# Minibinder substitutions against a Bacteroidota response regulator receiver domain-containing protein

Target sequence: MSTKKVFVVEDDEDIRLLIDYILKDDLYQVQLFPDVNTLKKGLSLELPALIVLDIMLPDGDGVEICRQLKEDAATTHIPVLLMSAHRSKREMQENAHSDGFISKPFDINLFKAKVDEYMMAS

Starting binder sequence: SRRERRRERRREAREEWAEKIEDGDFSADDIRDFLREYFDDDDDFEEFLKTILKALFTMMKKEGGGDVDPEEVLEWLAKNLDTLLDKYEKEE

In silico complex, binder last:
Amino acid sequence: MSTKKVFVVEDDEDIRLLIDYILKDDLYQVQLFPDVNTLKKGLSLELPALIVLDIMLPDGDGVEICRQLKEDAATTHIPVLLMSAHRSKREMQENAHSDGFISKPFDINLFKAKVDEYMMAS
Amino acid sequence: SRRERRRERRREAREEWAEKIEDGDFSADDIRDFLREYFDDDDDFEEFLKTILKALFTMMKKEGGGDVDPEEVLEWLAKNLDTLLDKYEKEE
Repeated sequence: MSTKKVFVVEDDEDIRLLIDYILKDDLYQVQLFPDVNTLKKGLSLELPALIVLDIMLPDGDGVEICRQLKEDAATTHIPVLLMSAHRSKREMQENAHSDGFISKPFDINLFKAKVDEYMMAS
Repeated sequence: SRRERRRERRREAREEWAEKIEDGDFSADDIRDFLREYFDDDDDFEEFLKTILKALFTMMKKEGGGDVDPEEVLEWLAKNLDTLLDKYEKEE
């Protein structure tokens, strides 16, 4: 049985490298995507145990993408954590379909613990 | 050995840094001085640190239009730097 993966979608290269570093772990693997298009290609090849998804992406709105993932029978079972530098009342209402939320700038220990929570629960 | 002296210098630097954090008397220059003493001309660590700081600044700027509060940077480093250093040393 292969090691579980977390898919992380973040358009900034430096933030992707930081996330890769934070989440490096013997228990699961991390696969990083710069945009929605590459995420969709990745999902067509394999399904992760968790998706961490930035709301502000160059080719889409992460809130809308999360809603689409939850509405699709092939991906509805995958937990989704949304990331945002700023939270709003509207985003919290849309996140009723997401499994959780991570605020930027994120604390390293809290980010890791939040991801571990879902990677351990599956 | 060189490895043992490096570990001892790093331990001493972290103790000095911990005192500055406890006293609340530190600045961006203090952080730079600590990190230069800690990594002992390790170019890989310097590049790693640049990436971390770029990521942090980008996260702080995305919603605020370019204003990065130096006190928030120092607070983030105070909370997270030890964890970063521990992870870096495990990879080394």

All structures, and every gain, loss or lack of change described here, were computed rather than measured.

## Leucine 56 to valine, leucine 84 to tyrosine

This candidate was predicted to impair binding severely, and the starting binder remained the working design. Leu56 in binder helix 3 had grazed the target's Pro105, while Leu84 in helix 4 had rested on its Ile108. No reliable bound arrangement emerged afterwards. Tyrosine may have been too bulky there, although the valine could also have contributed.

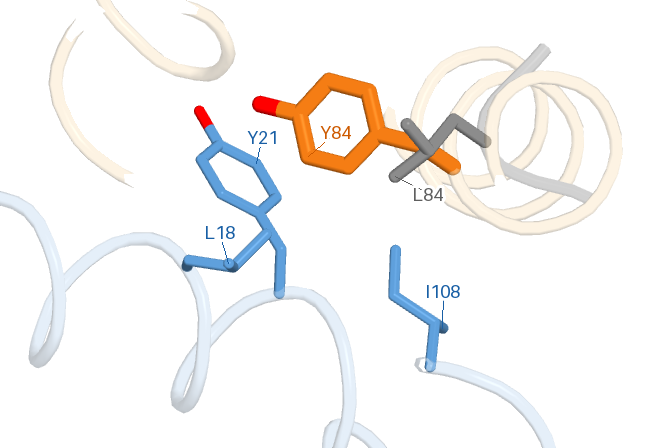
Leucine 84 to tyrosine near target Leu18, Tyr21 and Ile108, with the old side chain gray, the new one orange and target residues blue. Throughout, dashed lines are the polar contacts of just the one model drawn; some don't hold up in repeat predictions, and the text doesn't count them.

## Threonine 51 to leucine, aspartate 82 to isoleucine, lysine 87 to valine

These substitutions were expected neither to help nor to hurt, and were dropped. In helix 3, Leu51 met the target's Leu17 as threonine had. In helix 4, position 82 stayed off the interface, and Val87 kept contact with target Tyr21 but could not replace lysine's hydrogen bond to the Ile22 backbone. Binder Lys54 gained a salt bridge to target Asp14, possibly offsetting that loss.

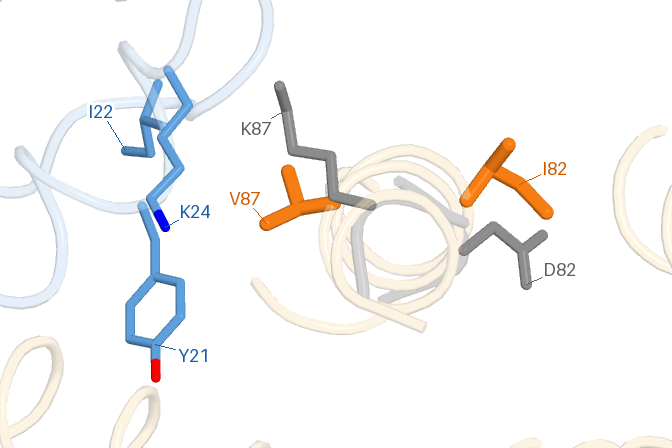
Lysine 87 to valine and aspartate 82 to isoleucine, with target Tyr21, Ile22 and Lys24.

## Glutamate 63 to alanine, lysine 87 to alanine, glutamate 91 to arginine

Together these were predicted to improve binding, and the candidate became the working design. Arg91 in helix 4 exchanged glutamate's salt bridge with target Lys24 for one with Asp20, lying against Tyr21 and the like-charged Lys24. Ala87 only brushed Tyr21.

In helix 3, Glu63 had leaned on target His86, whereas alanine lightly touched Ala85, Lys104 and Pro105. Shortening two charged side chains may have eased the fit, but no substitution could be credited alone.

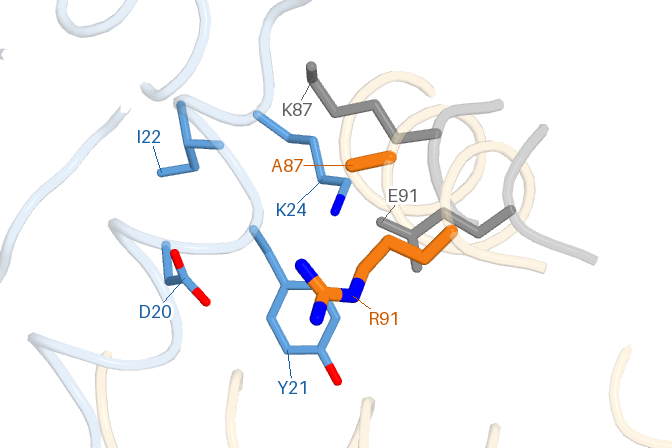
Glutamate 91 to arginine and lysine 87 to alanine, with target Asp20, Tyr21, Ile22 and Lys24.

## Threonine 51 to lysine, leucine 56 to valine, glutamate 72 to isoleucine

The combination was expected to hurt and was set aside. Lys51 still lay on the target's Leu17, placing a charge beside a hydrophobic side chain. The shorter Val56 lost leucine's light touch on target Pro105, and position 72 in helix 4 made no lasting contact either way. Either helix 3 change could explain the decline.

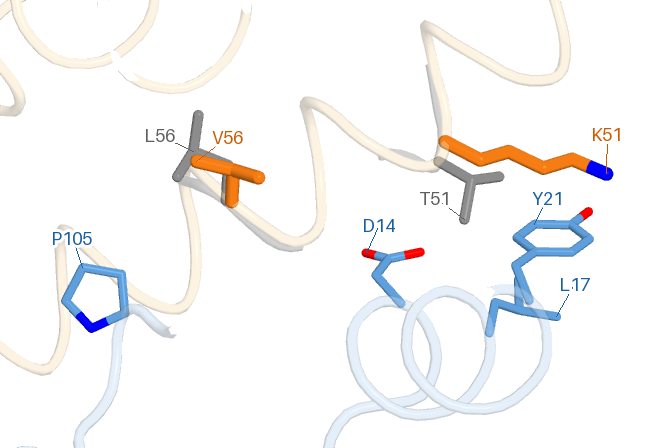
Threonine 51 to lysine and leucine 56 to valine, with target Asp14, Leu17, Tyr21 and Pro105.

## Threonine 58 to serine, arginine 91 to histidine

Predicted binding hardly changed, so the working design stood. Ser58 in helix 3 remained against the target's Ile15 and hydrogen-bonded to Asp12, which threonine had simply touched. His91 gave up the salt bridge to target Asp20, but hydrogen-bonded to the Tyr21 backbone and removed the clash of charges with Lys24. These gains and losses may have cancelled.

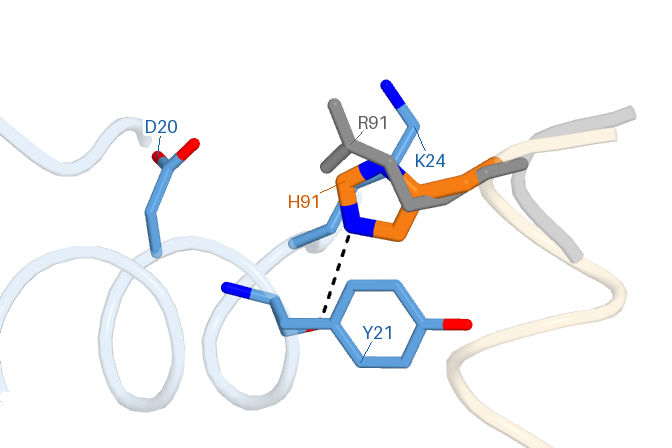
Arginine 91 to histidine, with target Asp20, Tyr21 and Lys24.

## Methionine 59 to glutamine, arginine 91 to histidine

This pair was expected to make little difference and was not kept. Gln59 in helix 3 preserved methionine's contacts with target Ile15, Lys104, Pro105 and Phe106, and its amide added a hydrogen bond to the Phe106 backbone. His91 retained only the contact with target Tyr21, losing arginine's salt bridge.

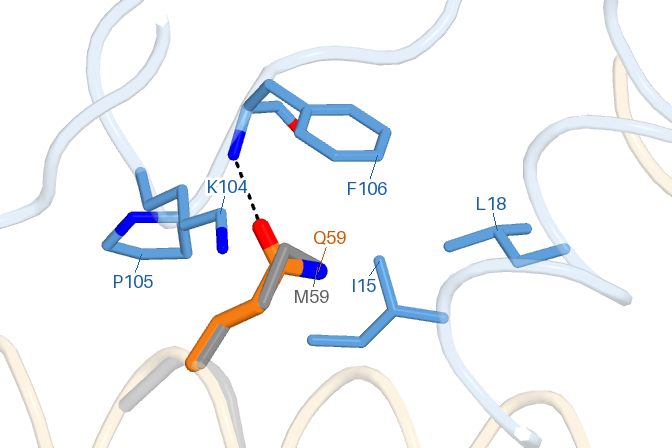
Methionine 59 to glutamine, with target Ile15, Lys104, Pro105 and Phe106.

## Methionine 59 to glutamine, tyrosine 88 to alanine

Here the substitutions were predicted to impair binding sharply, and both were discarded. Gln59 again bonded to the target's Phe106 backbone, though it no longer touched Lys104. Tyr88 in helix 4 had made no persistent target contact, and alanine just reached target Tyr21. These small shifts did not explain so large a drop.

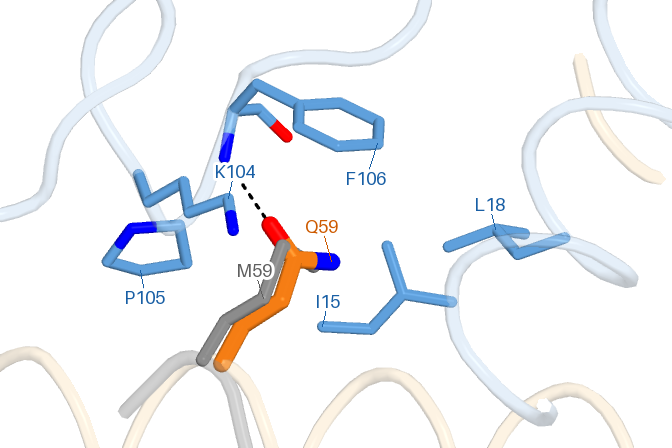
Methionine 59 to glutamine, with target Ile15, Leu18, Pro105 and Phe106.

## Alanine 55 to glutamate, glutamate 72 to leucine

This candidate was expected to hurt badly and went no further. Ala55 in helix 3 had nestled against target Asp14, Ile15 and Leu18, while Glu72 lay off the interface. The new complex could not be modelled with confidence. Glutamate 55 was the likelier cause, since it put a longer, negative side chain between hydrophobic residues and an aspartate.

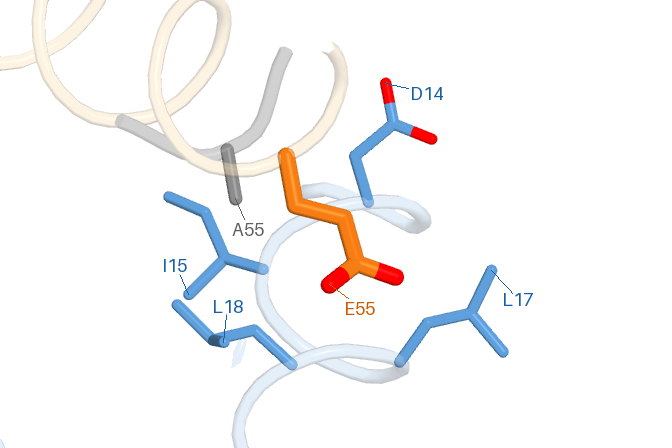
Alanine 55 to glutamate, with target Asp14, Ile15, Leu17 and Leu18.

## Glutamate 37 to lysine, threonine 51 to phenylalanine

These substitutions were predicted to improve binding, and both entered the working design. Position 37 in helix 2 had no stable target contact before or after. Threonine 51 had reached only the target's Leu17, but phenylalanine spanned Leu17, Leu18 and Tyr21. Covering this hydrophobic patch with a ring probably supplied the gain, although it was not tested alone.

Nearby contacts shifted too. Binder Phe48, Ile52 and Ala55 eased away from target Tyr21, Leu18 and Ile15 respectively, while binder Ala87 settled onto Tyr21 and Tyr88 formed a backbone hydrogen bond with it.

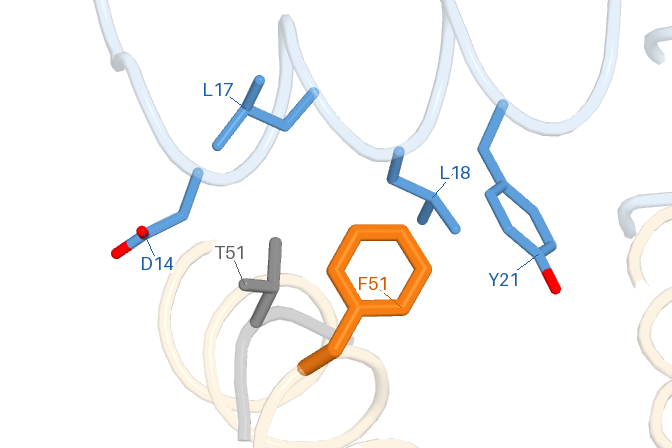
Threonine 51 to phenylalanine, with target Leu17, Leu18 and Tyr21.

## Threonine 58 to serine, methionine 59 to glutamine, threonine 83 to alanine, arginine 91 to histidine

The set was expected to help, and all four were carried forward. Ser58 hydrogen-bonded to target Asp12 and Gln59 to the Phe106 backbone, both staying against Ile15. In helix 4, Ala83 kept contact with target Ile108 but lost threonine's hydrogen bond to Asn109. Arg91 had by now been touching only target Tyr21, and histidine reached Lys24 as well.

Binder Lys62 also gained contact with target Ile15 and a salt bridge to Asp54, and binder Ala63 settled on target Ala85. Since the serine and glutamine had each been neutral when paired with histidine, the benefit may have depended on their combination, on Ala83 or on the Phe51 background.

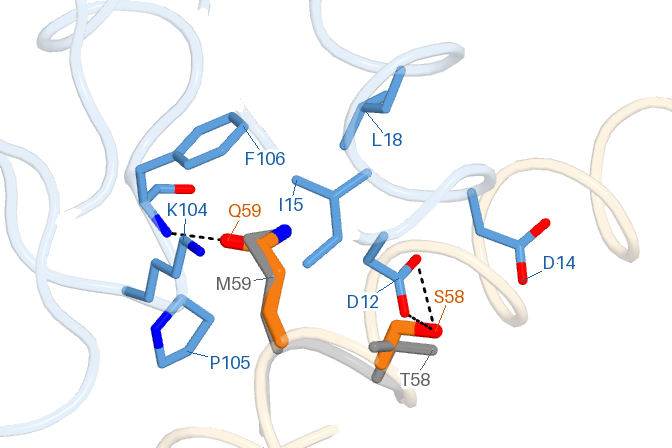
Methionine 59 to glutamine and threonine 58 to serine, with target Asp12, Ile15, Pro105 and Phe106.

## Lysine 79 to glutamate, leucine 84 to glutamate

Binding was predicted to be heavily impaired, so neither was retained. Lys79 in helix 4 had formed a salt bridge with the target's Asp107, and Leu84 had covered its Ile108. No dependable docking remained. Plausibly, one glutamate repelled the aspartate while the other put a charge against a hydrophobic surface.

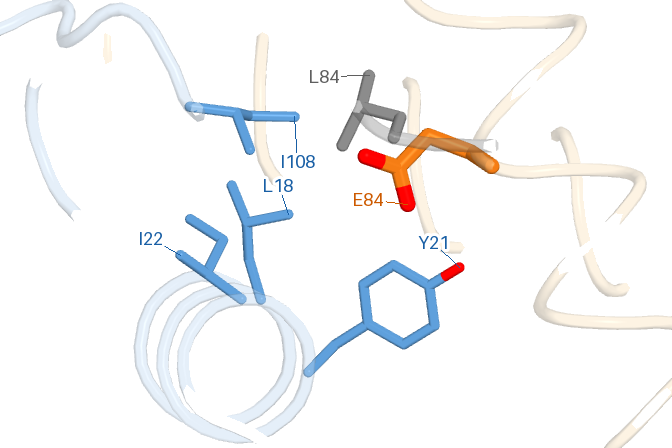
Leucine 84 to glutamate, with target Leu18, Tyr21, Ile22 and Ile108.

## Glycine 64 to lysine, tyrosine 88 to alanine, glutamate 92 to glutamine

These were expected to hurt, leaving the working design unchanged. Ala88 still touched the target's Tyr21 but lacked the backbone hydrogen bond seen with tyrosine. Neither position 64 in helix 3 nor the terminal position 92 held a target contact before or after, so the interface offered little explanation. Replacing glycine might have strained the binder's own backbone.

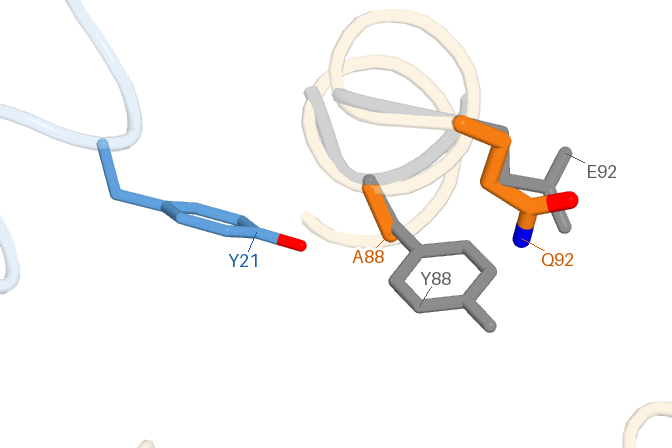
Tyrosine 88 to alanine and glutamate 92 to glutamine, with target Tyr21.

## Phenylalanine 51 to aspartate, leucine 56 to isoleucine, alanine 83 to threonine

The candidate was predicted to impair binding greatly and was rejected. Asp51 scarcely reached the target's Leu17 and left Leu18 and Tyr21 behind. Ile56 lost leucine's contact with target Pro105 and only skimmed Leu18, while binder Trp76 also came off Pro105. Thr83 restored the hydrogen bond to target Asn109, which apparently could not compensate for the lost hydrophobic packing.

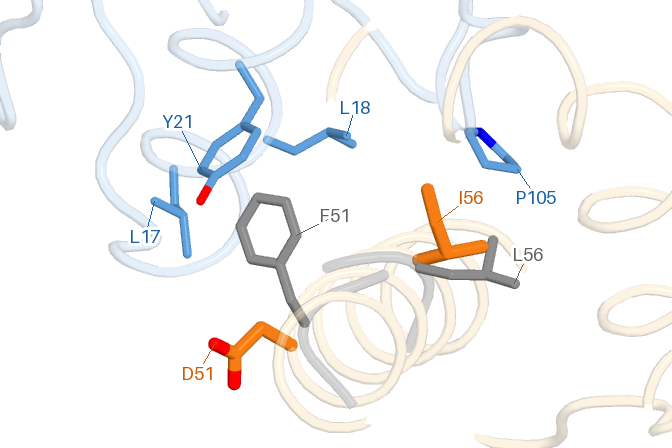
Phenylalanine 51 to aspartate and leucine 56 to isoleucine, with target Leu17, Leu18, Tyr21 and Pro105.

## Phenylalanine 48 to leucine, leucine 56 to isoleucine, alanine 63 to lysine, leucine 84 to asparagine

Taken together, these were expected to hurt severely, and none was adopted. The binder had no convincing placement on the target. Phe48 in helix 3 had been marginal against target Tyr21, but Leu56, Ala63 and Leu84 had sat on target Pro105, Ala85 and Ile108 respectively. A long lysine or a polar asparagine could have disturbed those nonpolar contacts, as could isoleucine's different branching.

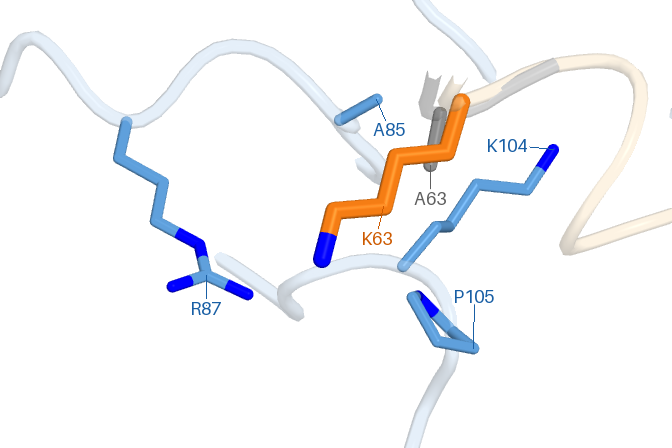
Alanine 63 to lysine, with target Ala85, Arg87, Lys104 and Pro105.

## Phenylalanine 48 to proline, glutamine 59 to glutamate, histidine 91 to asparagine

This group was predicted to impair binding markedly and was abandoned. Glu59 occupied glutamine's place but lost the hydrogen bond to the target's Phe106 backbone, presumably because a carboxylate cannot donate one. Pro48 made no sustained target contact and may have distorted helix 3, where Phe51 slipped off target Leu18. Asn91 bonded to the target's Tyr21 backbone but no longer reached Lys24.

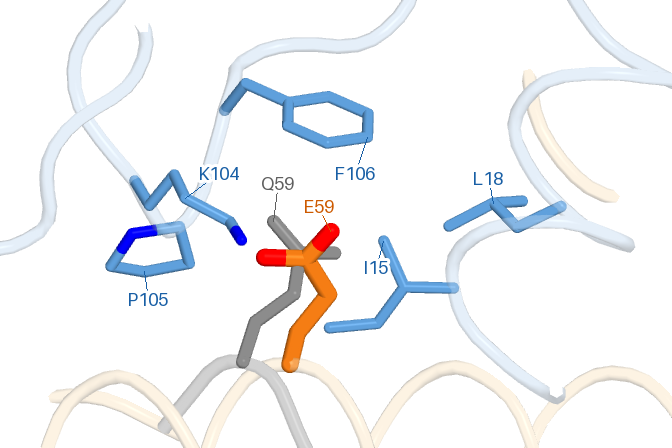
Glutamine 59 to glutamate, with target Ile15, Pro105 and Phe106.

## Arginine 3 to lysine, tyrosine 88 to alanine

The predicted effect was essentially neutral, and the working design was kept. Position 3 in helix 1 stayed clear of the target. Ala88 again touched target Tyr21 without the backbone hydrogen bond, and binder Lys79 lost its packing against target Asp107. Tyrosine 88 therefore seemed dispensable in this background, suggesting that earlier declines involving Ala88 depended on the accompanying sequence.

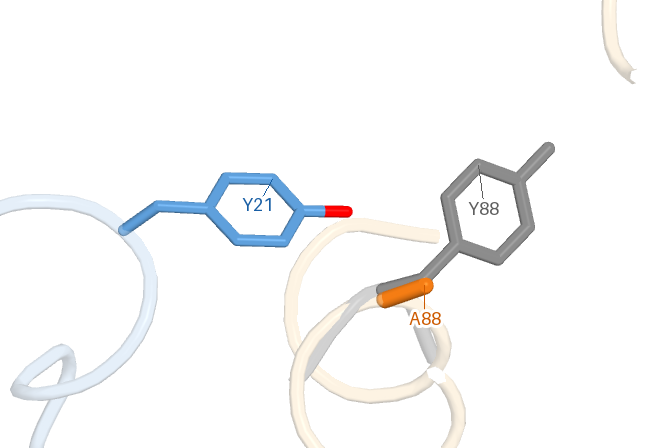
Tyrosine 88 to alanine, with target Tyr21.

## Glutamine 59 to tyrosine, leucine 84 to methionine, tyrosine 88 to lysine

These substitutions were expected to hurt a great deal and were not taken up. No trustworthy complex was obtained. The space among target Ile15, Pro105 and Phe106 had accepted flexible methionine and glutamine, and may have been too tight for a rigid ring at position 59. Changes to the binder residues facing target Ile108 and Tyr21 could also have been responsible.

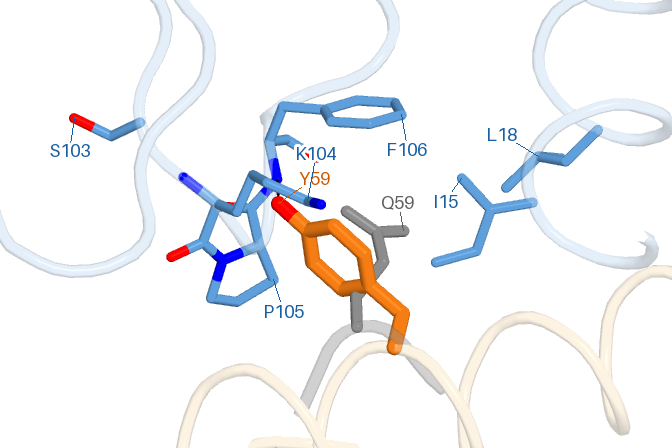
Glutamine 59 to tyrosine, with target Ile15, Lys104, Pro105 and Phe106.

## Phenylalanine 51 to serine, serine 58 to arginine, glutamine 59 to glycine, asparagine 80 to leucine

A large impairment of binding was predicted, and the working design stayed. The binder's position became uncertain. The substitutions removed the ring covering target Leu17, Leu18 and Tyr21, along with the side chains that hydrogen-bonded to Asp12 and the Phe106 backbone. Asn80 in helix 4 had likewise bonded to the target's Ile108 backbone, which leucine's side chain cannot do. Blame could not be divided among so many losses.

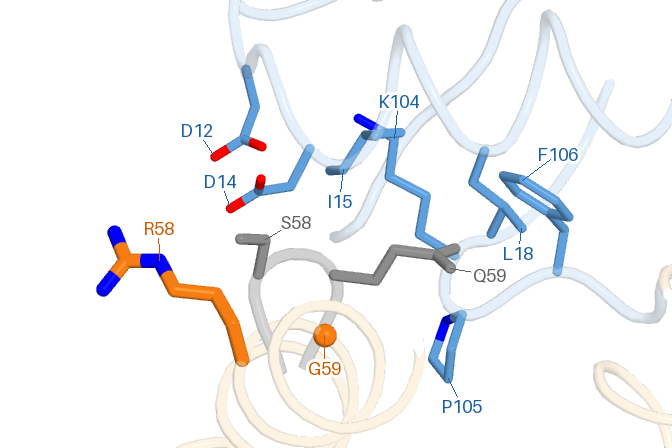
Glutamine 59 to glycine and serine 58 to arginine, laid onto the earlier design's pose, with target Asp12, Ile15 and Phe106.

## Lysine 54 to glutamate, leucine 56 to tyrosine, lysine 62 to valine, lysine 90 to isoleucine

This candidate was expected to hurt substantially and was not retained. In helix 3, Val62 surrendered lysine's salt bridges to target Glu10, Asp11 and Asp54, and Glu54 turned a salt bridge with target Asp14 into a pairing of like charges. Tyr56 stayed on target Pro105. In helix 4, Ile90 touched target Lys24 and removed a positive charge near Lys112. The lost attraction to the acidic residues probably outweighed that relief.

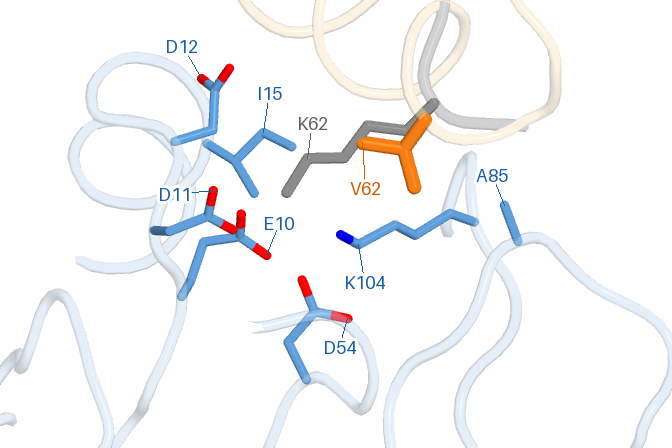
Lysine 62 to valine, with target Glu10, Asp11, Asp54 and Lys104.

## The final design and the target's predicted preferences

The best design was the one formed when Ser58, Gln59, Ala83 and His91 joined the earlier Lys37, Phe51, Ala63 and Ala87. It was predicted to bind far better than the starting binder, with a confidently modelled interface.

Final binder sequence: SRRERRRERRREAREEWAEKIEDGDFSADDIRDFLRKYFDDDDDFEEFLKFILKALFSQMKKAGGGDVDPEEVLEWLAKNLDALLDAYEKHE

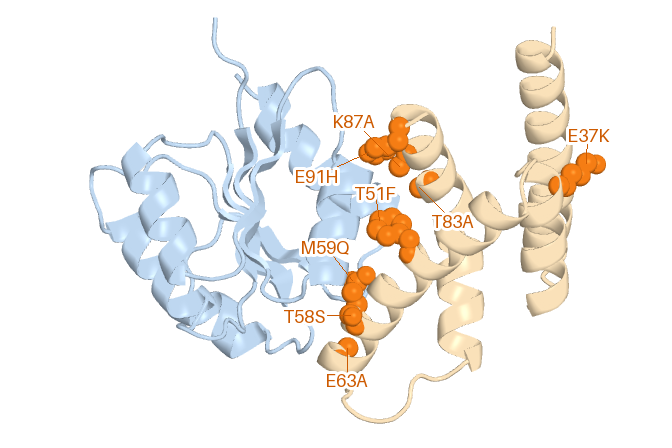
The whole final complex, with the target pale blue, the binder pale orange and side chains that differ from the start as orange spheres.

The predictions favored an interface carried by binder helices 3 and 4, with an aromatic ring at position 51 over target Leu17, Leu18 and Tyr21. They also favored leucines at 56 and 84 against target Pro105 and Ile108. Every candidate replacing either leucine fared worse, although always alongside other changes. Small alanines suited binder positions 55, 63, 83 and 87.

Among polar contacts, the favored design had lysines at 62, 54 and 79, facing the target's Glu10, Asp11 and Asp54 cluster, its Asp14 and its Asp107 respectively. Binder Ser58 hydrogen-bonded to target Asp12, while binder Gln59, Trp76 and Asn80 bonded to the target backbone at Phe106 and Ile108. Positions 88 and 91 appeared more tolerant.

The predictions argued against acidic side chains at binder positions 51, 54, 55, 59, 79 and 84, against bulky rings at 59 and 84, and against removing the positive charge at 62.